# Mutational analysis of a nanobody designed against a Listeria protein

The target was the enhanced serine sensitivity protein SseB C-terminal domain-containing protein of *Listeria monocytogenes*.

Target sequence: FLEEEMLNIKSGEQLSIGLPENVPRLLENNLITYFEKNQKINSAYLLQILRRQRDKSLLLVVDFNGGEDEFQRMVRELEMSITTEDIFEVISLDTDFSKEITEGKTPIYNKQ

Starting nanobody, numbered sequentially along the chain: EVQLVESGGGLVQAGGSLRLSCVASGITNPFKLAAWYRQPPGNERDWVATIIFGDTRYADSVKGRFTVSRDNAKNTLYLQMNSLEPEDTATYYCWDIINNIWGQGTLVTVSS

Folding the sequences together gives this model.
């Protein structure tokens, strides 16, 4: 069962963001392995963006305890650690937008 | 300090081209969901283009003439405007939707 958040952008575009249905096990394992190595990551959510119902992008939302430069380094390291044919985007869990789209969802990683 | 600063506006002859820039500072990983708007003199602010997690959308009036793009390394959102018409005369604003920050605008004047 997917949970979706519908966003109505002023352009009239509807954007659906929710839990992905079919995440490759290798991708999930690679992500979790990276998160366990980076002490600045408190939690992470893996979401799916649906534009026009057939265009899919993966969205990672990260609760990150570091500065801008450290966040960008994390993004580069993640991109090198994974292989995916989907567009892969990373944002921080520090805005009203990112908190809204993750509310009530189960993260794929919580630091122990 | 968090801010967006537009630049690149000016006076141009009809049929000409301009490239607008919007530079973000103090924002982690900007322009994942962002837009360009314009306000013609004496009118309300109108939507121009949106970048939506790597995909793009355009208002019908600018489709095929304007291109939005992003340079993540420079924290910059661009609007390439070609085949400019007098009706394109407006103050152009960038908006980082996730971070809910607007720029101050840059004036574009297209003369016949």
């Amino acid at each position: 069962f997917l949970e979706e958040e519908m966003l109505n952008i002023k352009s009239g575009e509807q954007l659906s963001i929710g839990l992905p249905e079919n995440v490759p096990r290798l991708l999930e394992n690679n992500l979790i392995t990276y998160f366990e190595k980076n002490q600045k990551i408190n939690s992470a959510y893996l979401l799916q963006i649906l534009r026009r119902q057939r265009d899919k992008s993966l969205l990672l939302v990260v609760d990150f305890n570091g500065g801008e430069d450290e966040f960008q380094r994390m993004v580069r390291e993640l991109e090198m650690s994974i292989t995916t044919e989907d567009i892969f985007e990373v944002i921080s869990l520090d805005t009203d937008f990112s908190k809204e789209i993750t509310e009530g969802k189960t993260p794929i990683y919580n630091k122990q | 300090e968090v801010q967006l600063v537009e630049s690149g506006g000016g006076l141009v002859q009809a049929g000409g081209s301009l490239r607008l820039s919007c530079v973000a500072s103090g924002i982690t990983n900007p322009f994942k969901l962002a837009a360009w708007y314009r306000q013609p003199p004496g009118n309300e602010r109108d939507w121009v283009a949106t970048i939506i997690f790597g995909d793009t959308r355009y208002a019908d009036s600018v489709k095929g003439r304007f291109t939005v793009s992003r340079d993540n390394a420079k924290n910059t959102l661009y609007l390439q405007m070609n085949s400019l018409e007098p009706e394109d005369t407006a103050t152009y604003y960038c908006w980082d939707i996730i971070n809910n920050i607007w720029g101050q605008g840059t004036l574009v004047t297209v003369s016949s």

Every effect on binding described here rests on a computational interface score, and the structures were likewise predicted rather than measured.

## 1. T28I

The first variant replaced T28, in the nanobody's CDR1, with isoleucine. The threonine's contacts were unknown, because the starting design could not be placed reliably on the target. T28I was predicted to strengthen binding and became the template, the best design so far, on which further mutations were made. I28 lay against target helix residues E68 and F71, suggesting that a larger nonpolar side chain suited the aromatic surface.

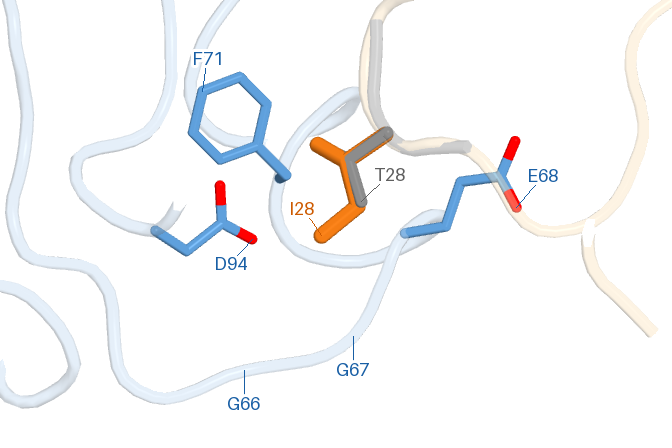
T28I beside target E68 and F71, with the old side chain in gray, the new in orange and target residues in blue. Dashes in these pictures mark polar contacts in a single prediction; some don't hold up in repeat predictions, and the text doesn't count them.

## 2. F53Y

F53Y added a hydroxyl to a CDR2 ring nestled among target I49, L59, E89 and F97. The variant was far inferior by the score and was discarded. No reliable binding mode emerged, perhaps because a hydroxyl is costly to bury in largely hydrophobic surroundings.

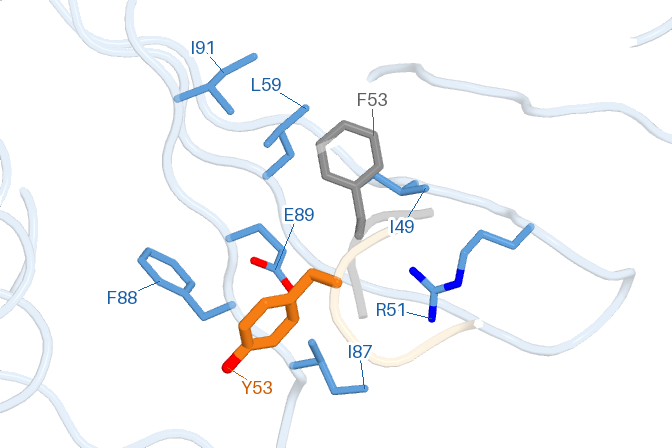
F53Y laid onto the template's pose, near target I49, L59 and E89.

## 3. L33P

In CDR1, L33 contacted target F97 before its mutation to proline. L33P was predicted to weaken binding greatly, leaving the complex ill defined. Proline restricts the backbone and lacks an amide hydrogen, so it may have distorted the loop as well as removing a hydrophobic contact.

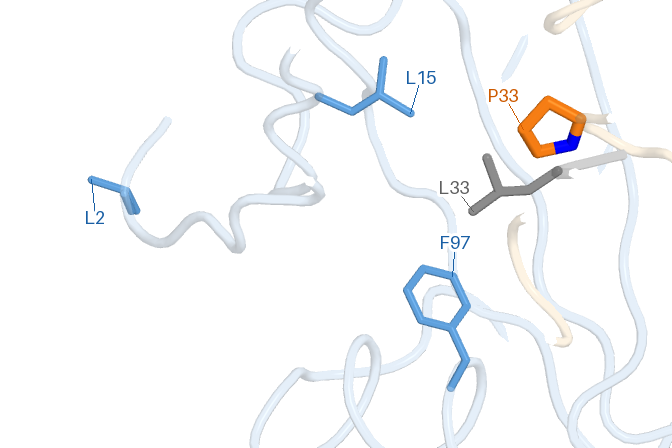
L33P with target L2, L15 and F97.

## 4. I98Q

I98Q placed an amide in CDR3, where isoleucine had met target I91, T95 and F97. By the score, this variant fell far below the template. Its placement was uncertain, but a polar group would plausibly be a poor partner for this mostly nonpolar patch.

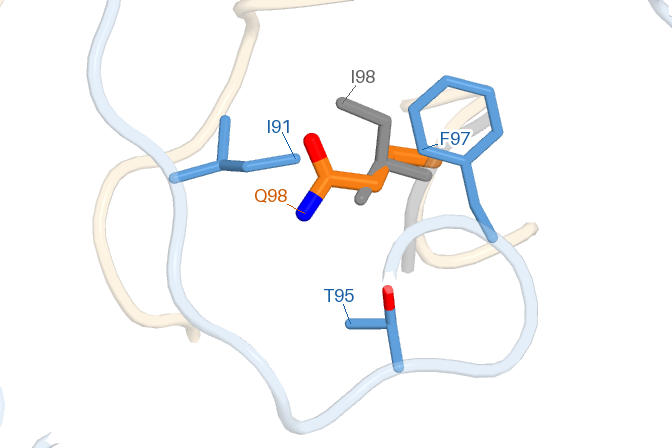
I98Q beside target I91, T95 and F97.

## 5. D55E/N99S

D55E/N99S altered the nanobody's D55, which rested against target R51 from CDR2, and N99, which grazed target T95 from CDR3. The pair was predicted to strengthen binding greatly, and both mutations entered the template.

E55 formed a salt bridge with R51, although it also approached the like charge of the target's own D55. S99 remained at the margin of T95. Glutamate's longer reach offered a possible explanation, but neither mutation was tested alone.

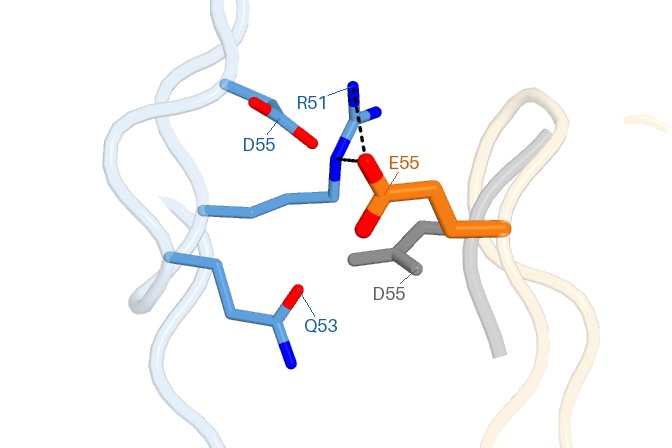
D55E with target R51, Q53 and D55.

## 6. L33R/E55Q

L33R/E55Q put a charge in place of the leucine beside target F97 and neutralized the glutamate paired with target R51. The result was far inferior by the score, with no dependable model of the complex. Loss of the hydrophobic contact, the ion pair or both could have been responsible.

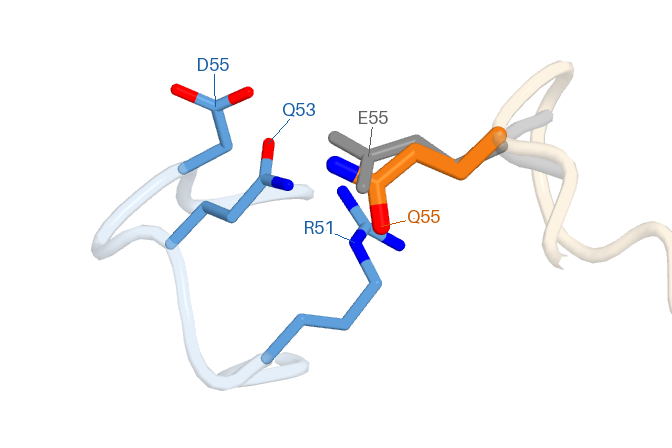
E55Q laid onto the template's pose, near target R51, Q53 and D55.

## 7. K32I

CDR1 residue K32 formed a salt bridge with target E89 and leaned against I91. Its mutation to isoleucine, K32I, was predicted to weaken binding sharply. I32 touched both residues but could not pair charges, and the contacts of nanobody L33 with F97 and E55 with R51 disappeared, as did the F53 backbone hydrogen bond to R51. The lysine probably helped to align the wider interface.

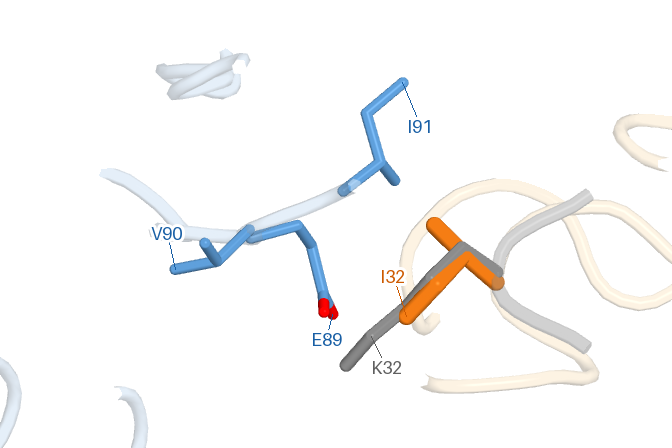
K32I beside target E89, V90 and I91.

## 8. S99L

S99L enlarged a CDR3 residue that had only brushed target T95. The variant proved far inferior by the score and lacked a credible bound arrangement. Serine's marginal contact did not explain so large an effect, though leucine may have crowded the loop.

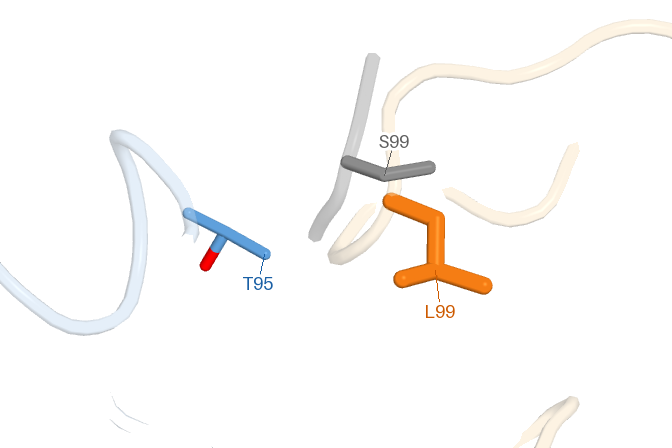
S99L next to target T95.

## 9. F53Y

F53Y was revisited in the template carrying D55E/N99S. Here F53 contacted target L15, I49, L59, E89 and F97, and its backbone hydrogen-bonded to R51. The mutation was again predicted to weaken binding greatly, and the nanobody could not be positioned with confidence. The repeat supported the inference that this pocket accommodated a hydroxyl poorly.

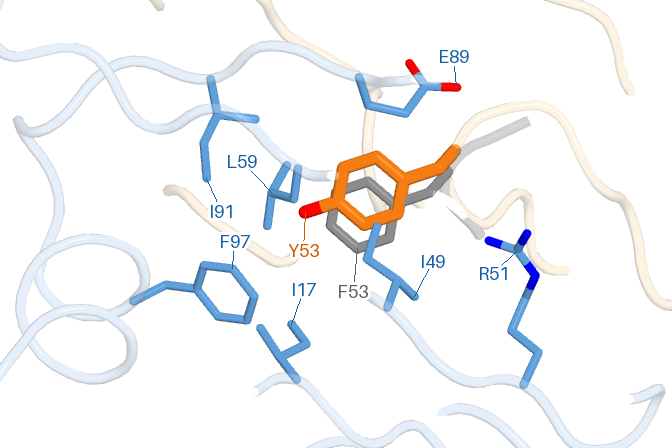
F53Y superimposed on the template's pose, among target I49, R51, L59, E89 and F97.

## 10. I52T

I52T introduced a smaller, more polar residue into CDR2, where isoleucine had touched target E13, L15 and R51. Predicted binding was essentially unchanged, and the template was retained. T52 kept only the L15 contact, while nanobody framework residue R70 gained a salt bridge with target E89, possibly offsetting the loss.

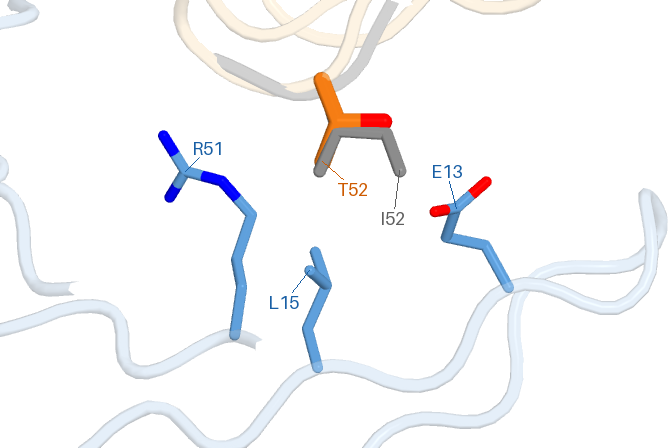
I52T with target E13, L15 and R51.

## 11. E55Q

Made alone, E55Q removed a nanobody charge that paired with target R51 and lay near target D55. This variant was inferior by the score. Q55 touched R51 and I87, and target E89 gained a hydrogen bond from the nanobody's G54 backbone and a salt bridge with R70. Neither these gains nor relief from repulsion appeared to compensate for the missing ion pair in this template.

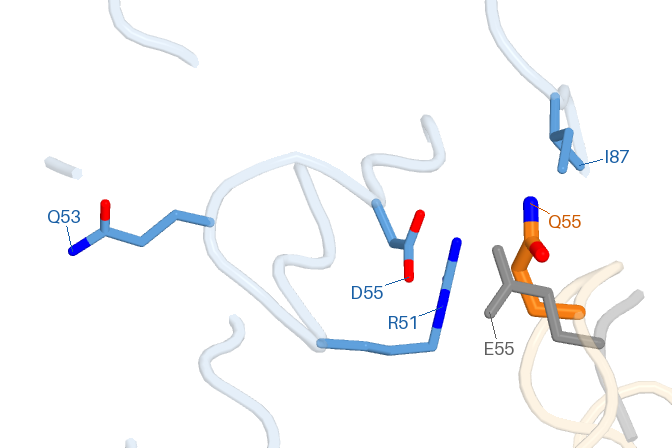
E55Q among target R51, Q53, D55 and I87.

## 12. G54Y

G54, in CDR2, made only glancing contact with target E89. Adding an aromatic side chain through G54Y was predicted to weaken binding. Y54 reached target R51, S57 and I87 and hydrogen-bonded to S57, but the neighbouring F53 lost its backbone hydrogen bond to R51. The loop geometry allowed by glycine may have mattered more than added contact.

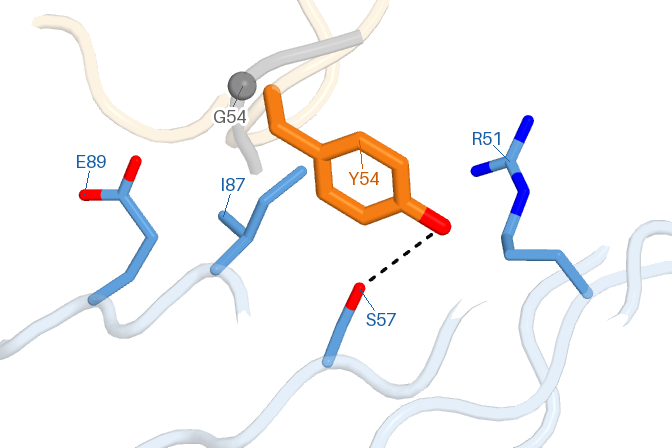
G54Y with target R51, S57, I87 and E89.

## 13. G54K

G54K substituted a positive residue for the same glycine near target E89. The score judged it far inferior to the template. K54 touched I87 and E89 without forming a salt bridge, while target R51 lost its contact with nanobody I52 and its hydrogen bond to the F53 backbone. A long side chain again seemed to displace CDR2.

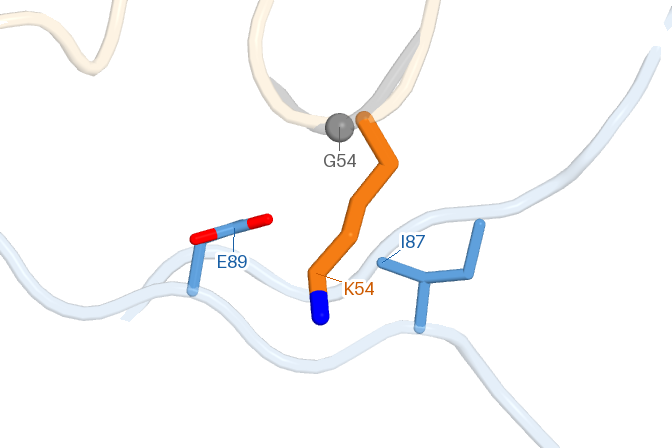
G54K beside target I87 and E89.

## 14. N29L/I98Y

N29L/I98Y changed two loops. In CDR1, N29 had contacted target F71 and hydrogen-bonded to Q72 and the V90 backbone, while in CDR3, I98 had adjoined target T95 and F97. Together the mutations were predicted to weaken binding severely, and no trustworthy complex resulted. Leucine cannot reproduce the amide's hydrogen bonds, and tyrosine may have been too bulky, but their effects could not be separated.

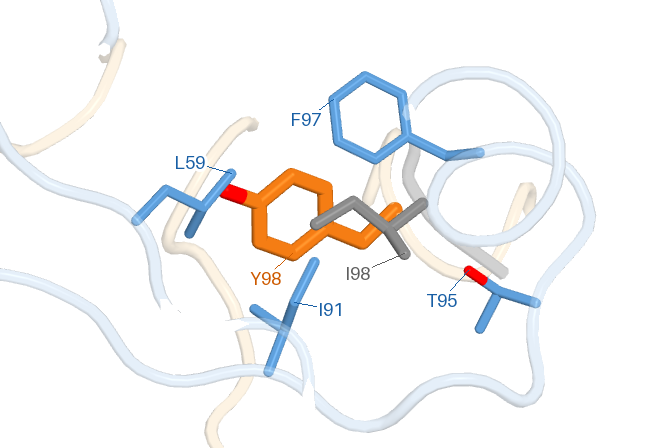
I98Y with target L59, I91, T95 and F97.

## 15. G54Y/I98N

G54Y/I98N replaced the glycine bordering target E89 and the isoleucine against target T95 and F97. The variant was far inferior by the score, and its orientation was unresolved. Since G54Y alone had cost less, asparagine probably added to the penalty, consistent with the response to glutamine at nanobody position 98.

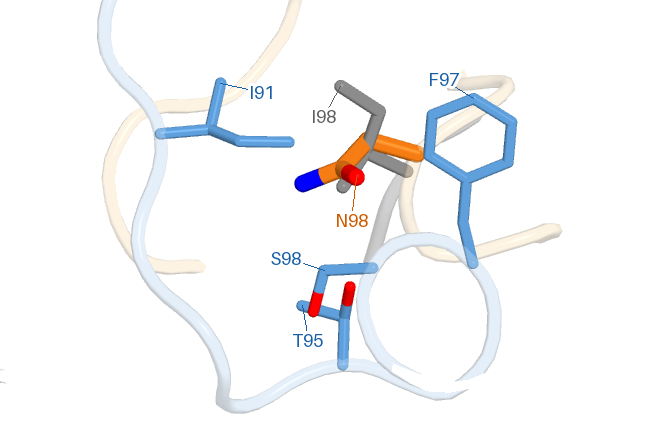
I98N near target I91, T95, F97 and S98.

## 16. I52Q/F53V

I52Q/F53V altered adjacent CDR2 residues that together contacted target E13, L15, I49, R51, L59, E89 and F97. Much weaker binding was predicted, and new contacts could not be assigned. Valine may have underfilled the phenylalanine's pocket, although tolerance of threonine at position 52 did not establish that glutamine was harmless.

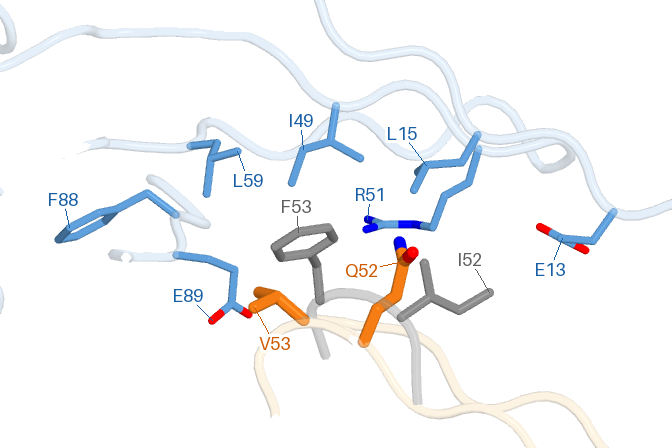
I52Q/F53V laid onto the template's pose, with target E13, L15, I49, R51 and L59.

## 17. I97E

I97E introduced an acid into CDR3, where isoleucine had scarcely reached target I9. This variant was superior by the score and became the template. E97 lay against target I9 and K10 and hydrogen-bonded to the K10 backbone, as did nanobody framework residue Y37. The F53 and G54 backbones gained hydrogen bonds to target S57 and E89, respectively, although E55 lost its salt bridge with R51. Anchoring the target loop at K10 may have helped seat the whole nanobody.

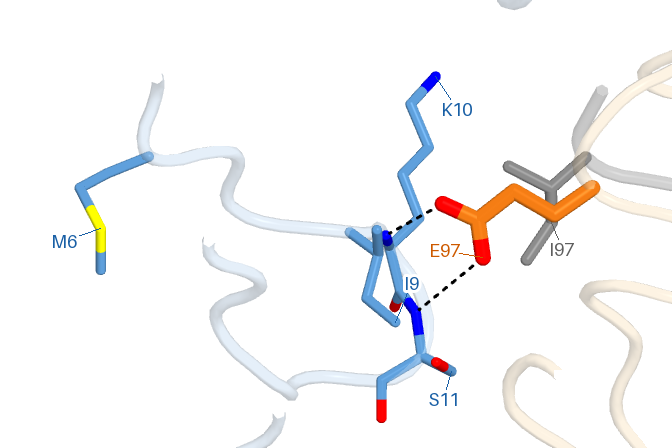
I97E beside target M6, I9, K10 and S11.

## 18. F53L

F53L exchanged the ring surrounded by target L15, I49, L59, E89 and F97 for a smaller aliphatic group. It was predicted to weaken binding and was not adopted. L53 preserved the backbone hydrogen bonds to target R51 and S57, but of the pocket residues it reached only I49. Although nanobody E55 regained its salt bridge, hydrophobicity without the ring's size and shape appeared insufficient.

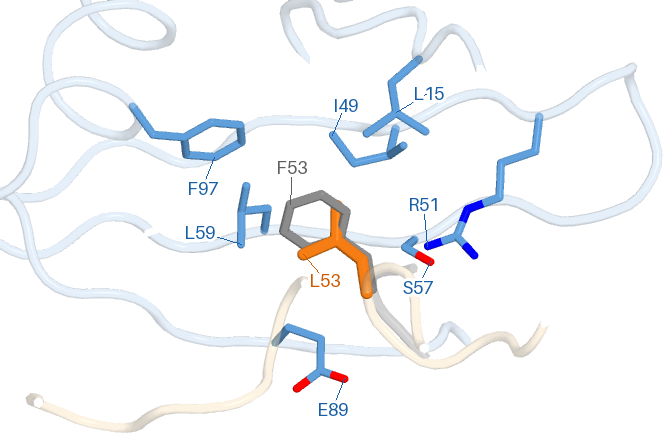
F53L among target L15, I49, L59, E89 and F97.

## The final design and the target's preferences

The best design carried T28I/D55E/I97E/N99S. It was far superior to the starting nanobody by the score, and its interface was predicted with confidence.

Final sequence: EVQLVESGGGLVQAGGSLRLSCVASGIINPFKLAAWYRQPPGNERDWVATIIFGETRYADSVKGRFTVSRDNAKNTLYLQMNSLEPEDTATYYCWDEISNIWGQGTLVTVSS

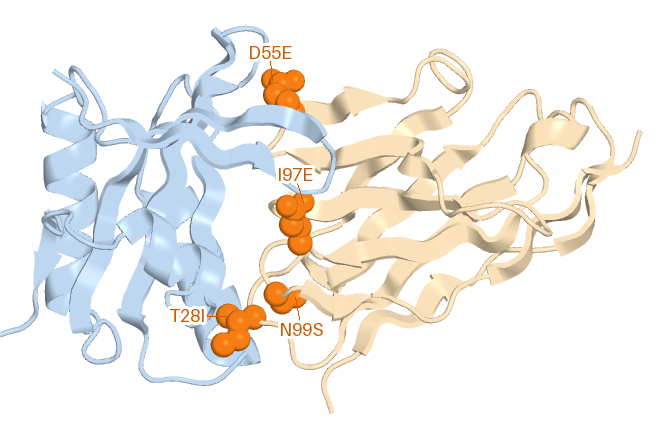
The final complex, with the target in pale blue, the nanobody in pale orange and side chains differing from the start as orange spheres.

The predictions favored a hydrophobic centre, with nanobody F53 filling the pocket lined by target L15, I49, L59 and F97, and with L33 and I98 also meeting F97. Isoleucine at position 28 extended the nonpolar contact to target F71.

Around this centre, they favored well-placed polar groups: lysine at nanobody position 32 for target E89, and glutamate at 97 for the target's K10 backbone. Glutamate was preferred to glutamine at 55, although its salt bridge was absent from the final model. N29 hydrogen-bonded to the target's V90 backbone but was never mutated alone.

Nanobody position 52 tolerated threonine, whereas 54 fared best as glycine and 99 preferred serine to leucine. The predictions thus argued against bulk at 54 or 99, polar residues at 98, proline at 33, removal of the charge at 32, and either shrinking or hydroxylating the side chain at 53.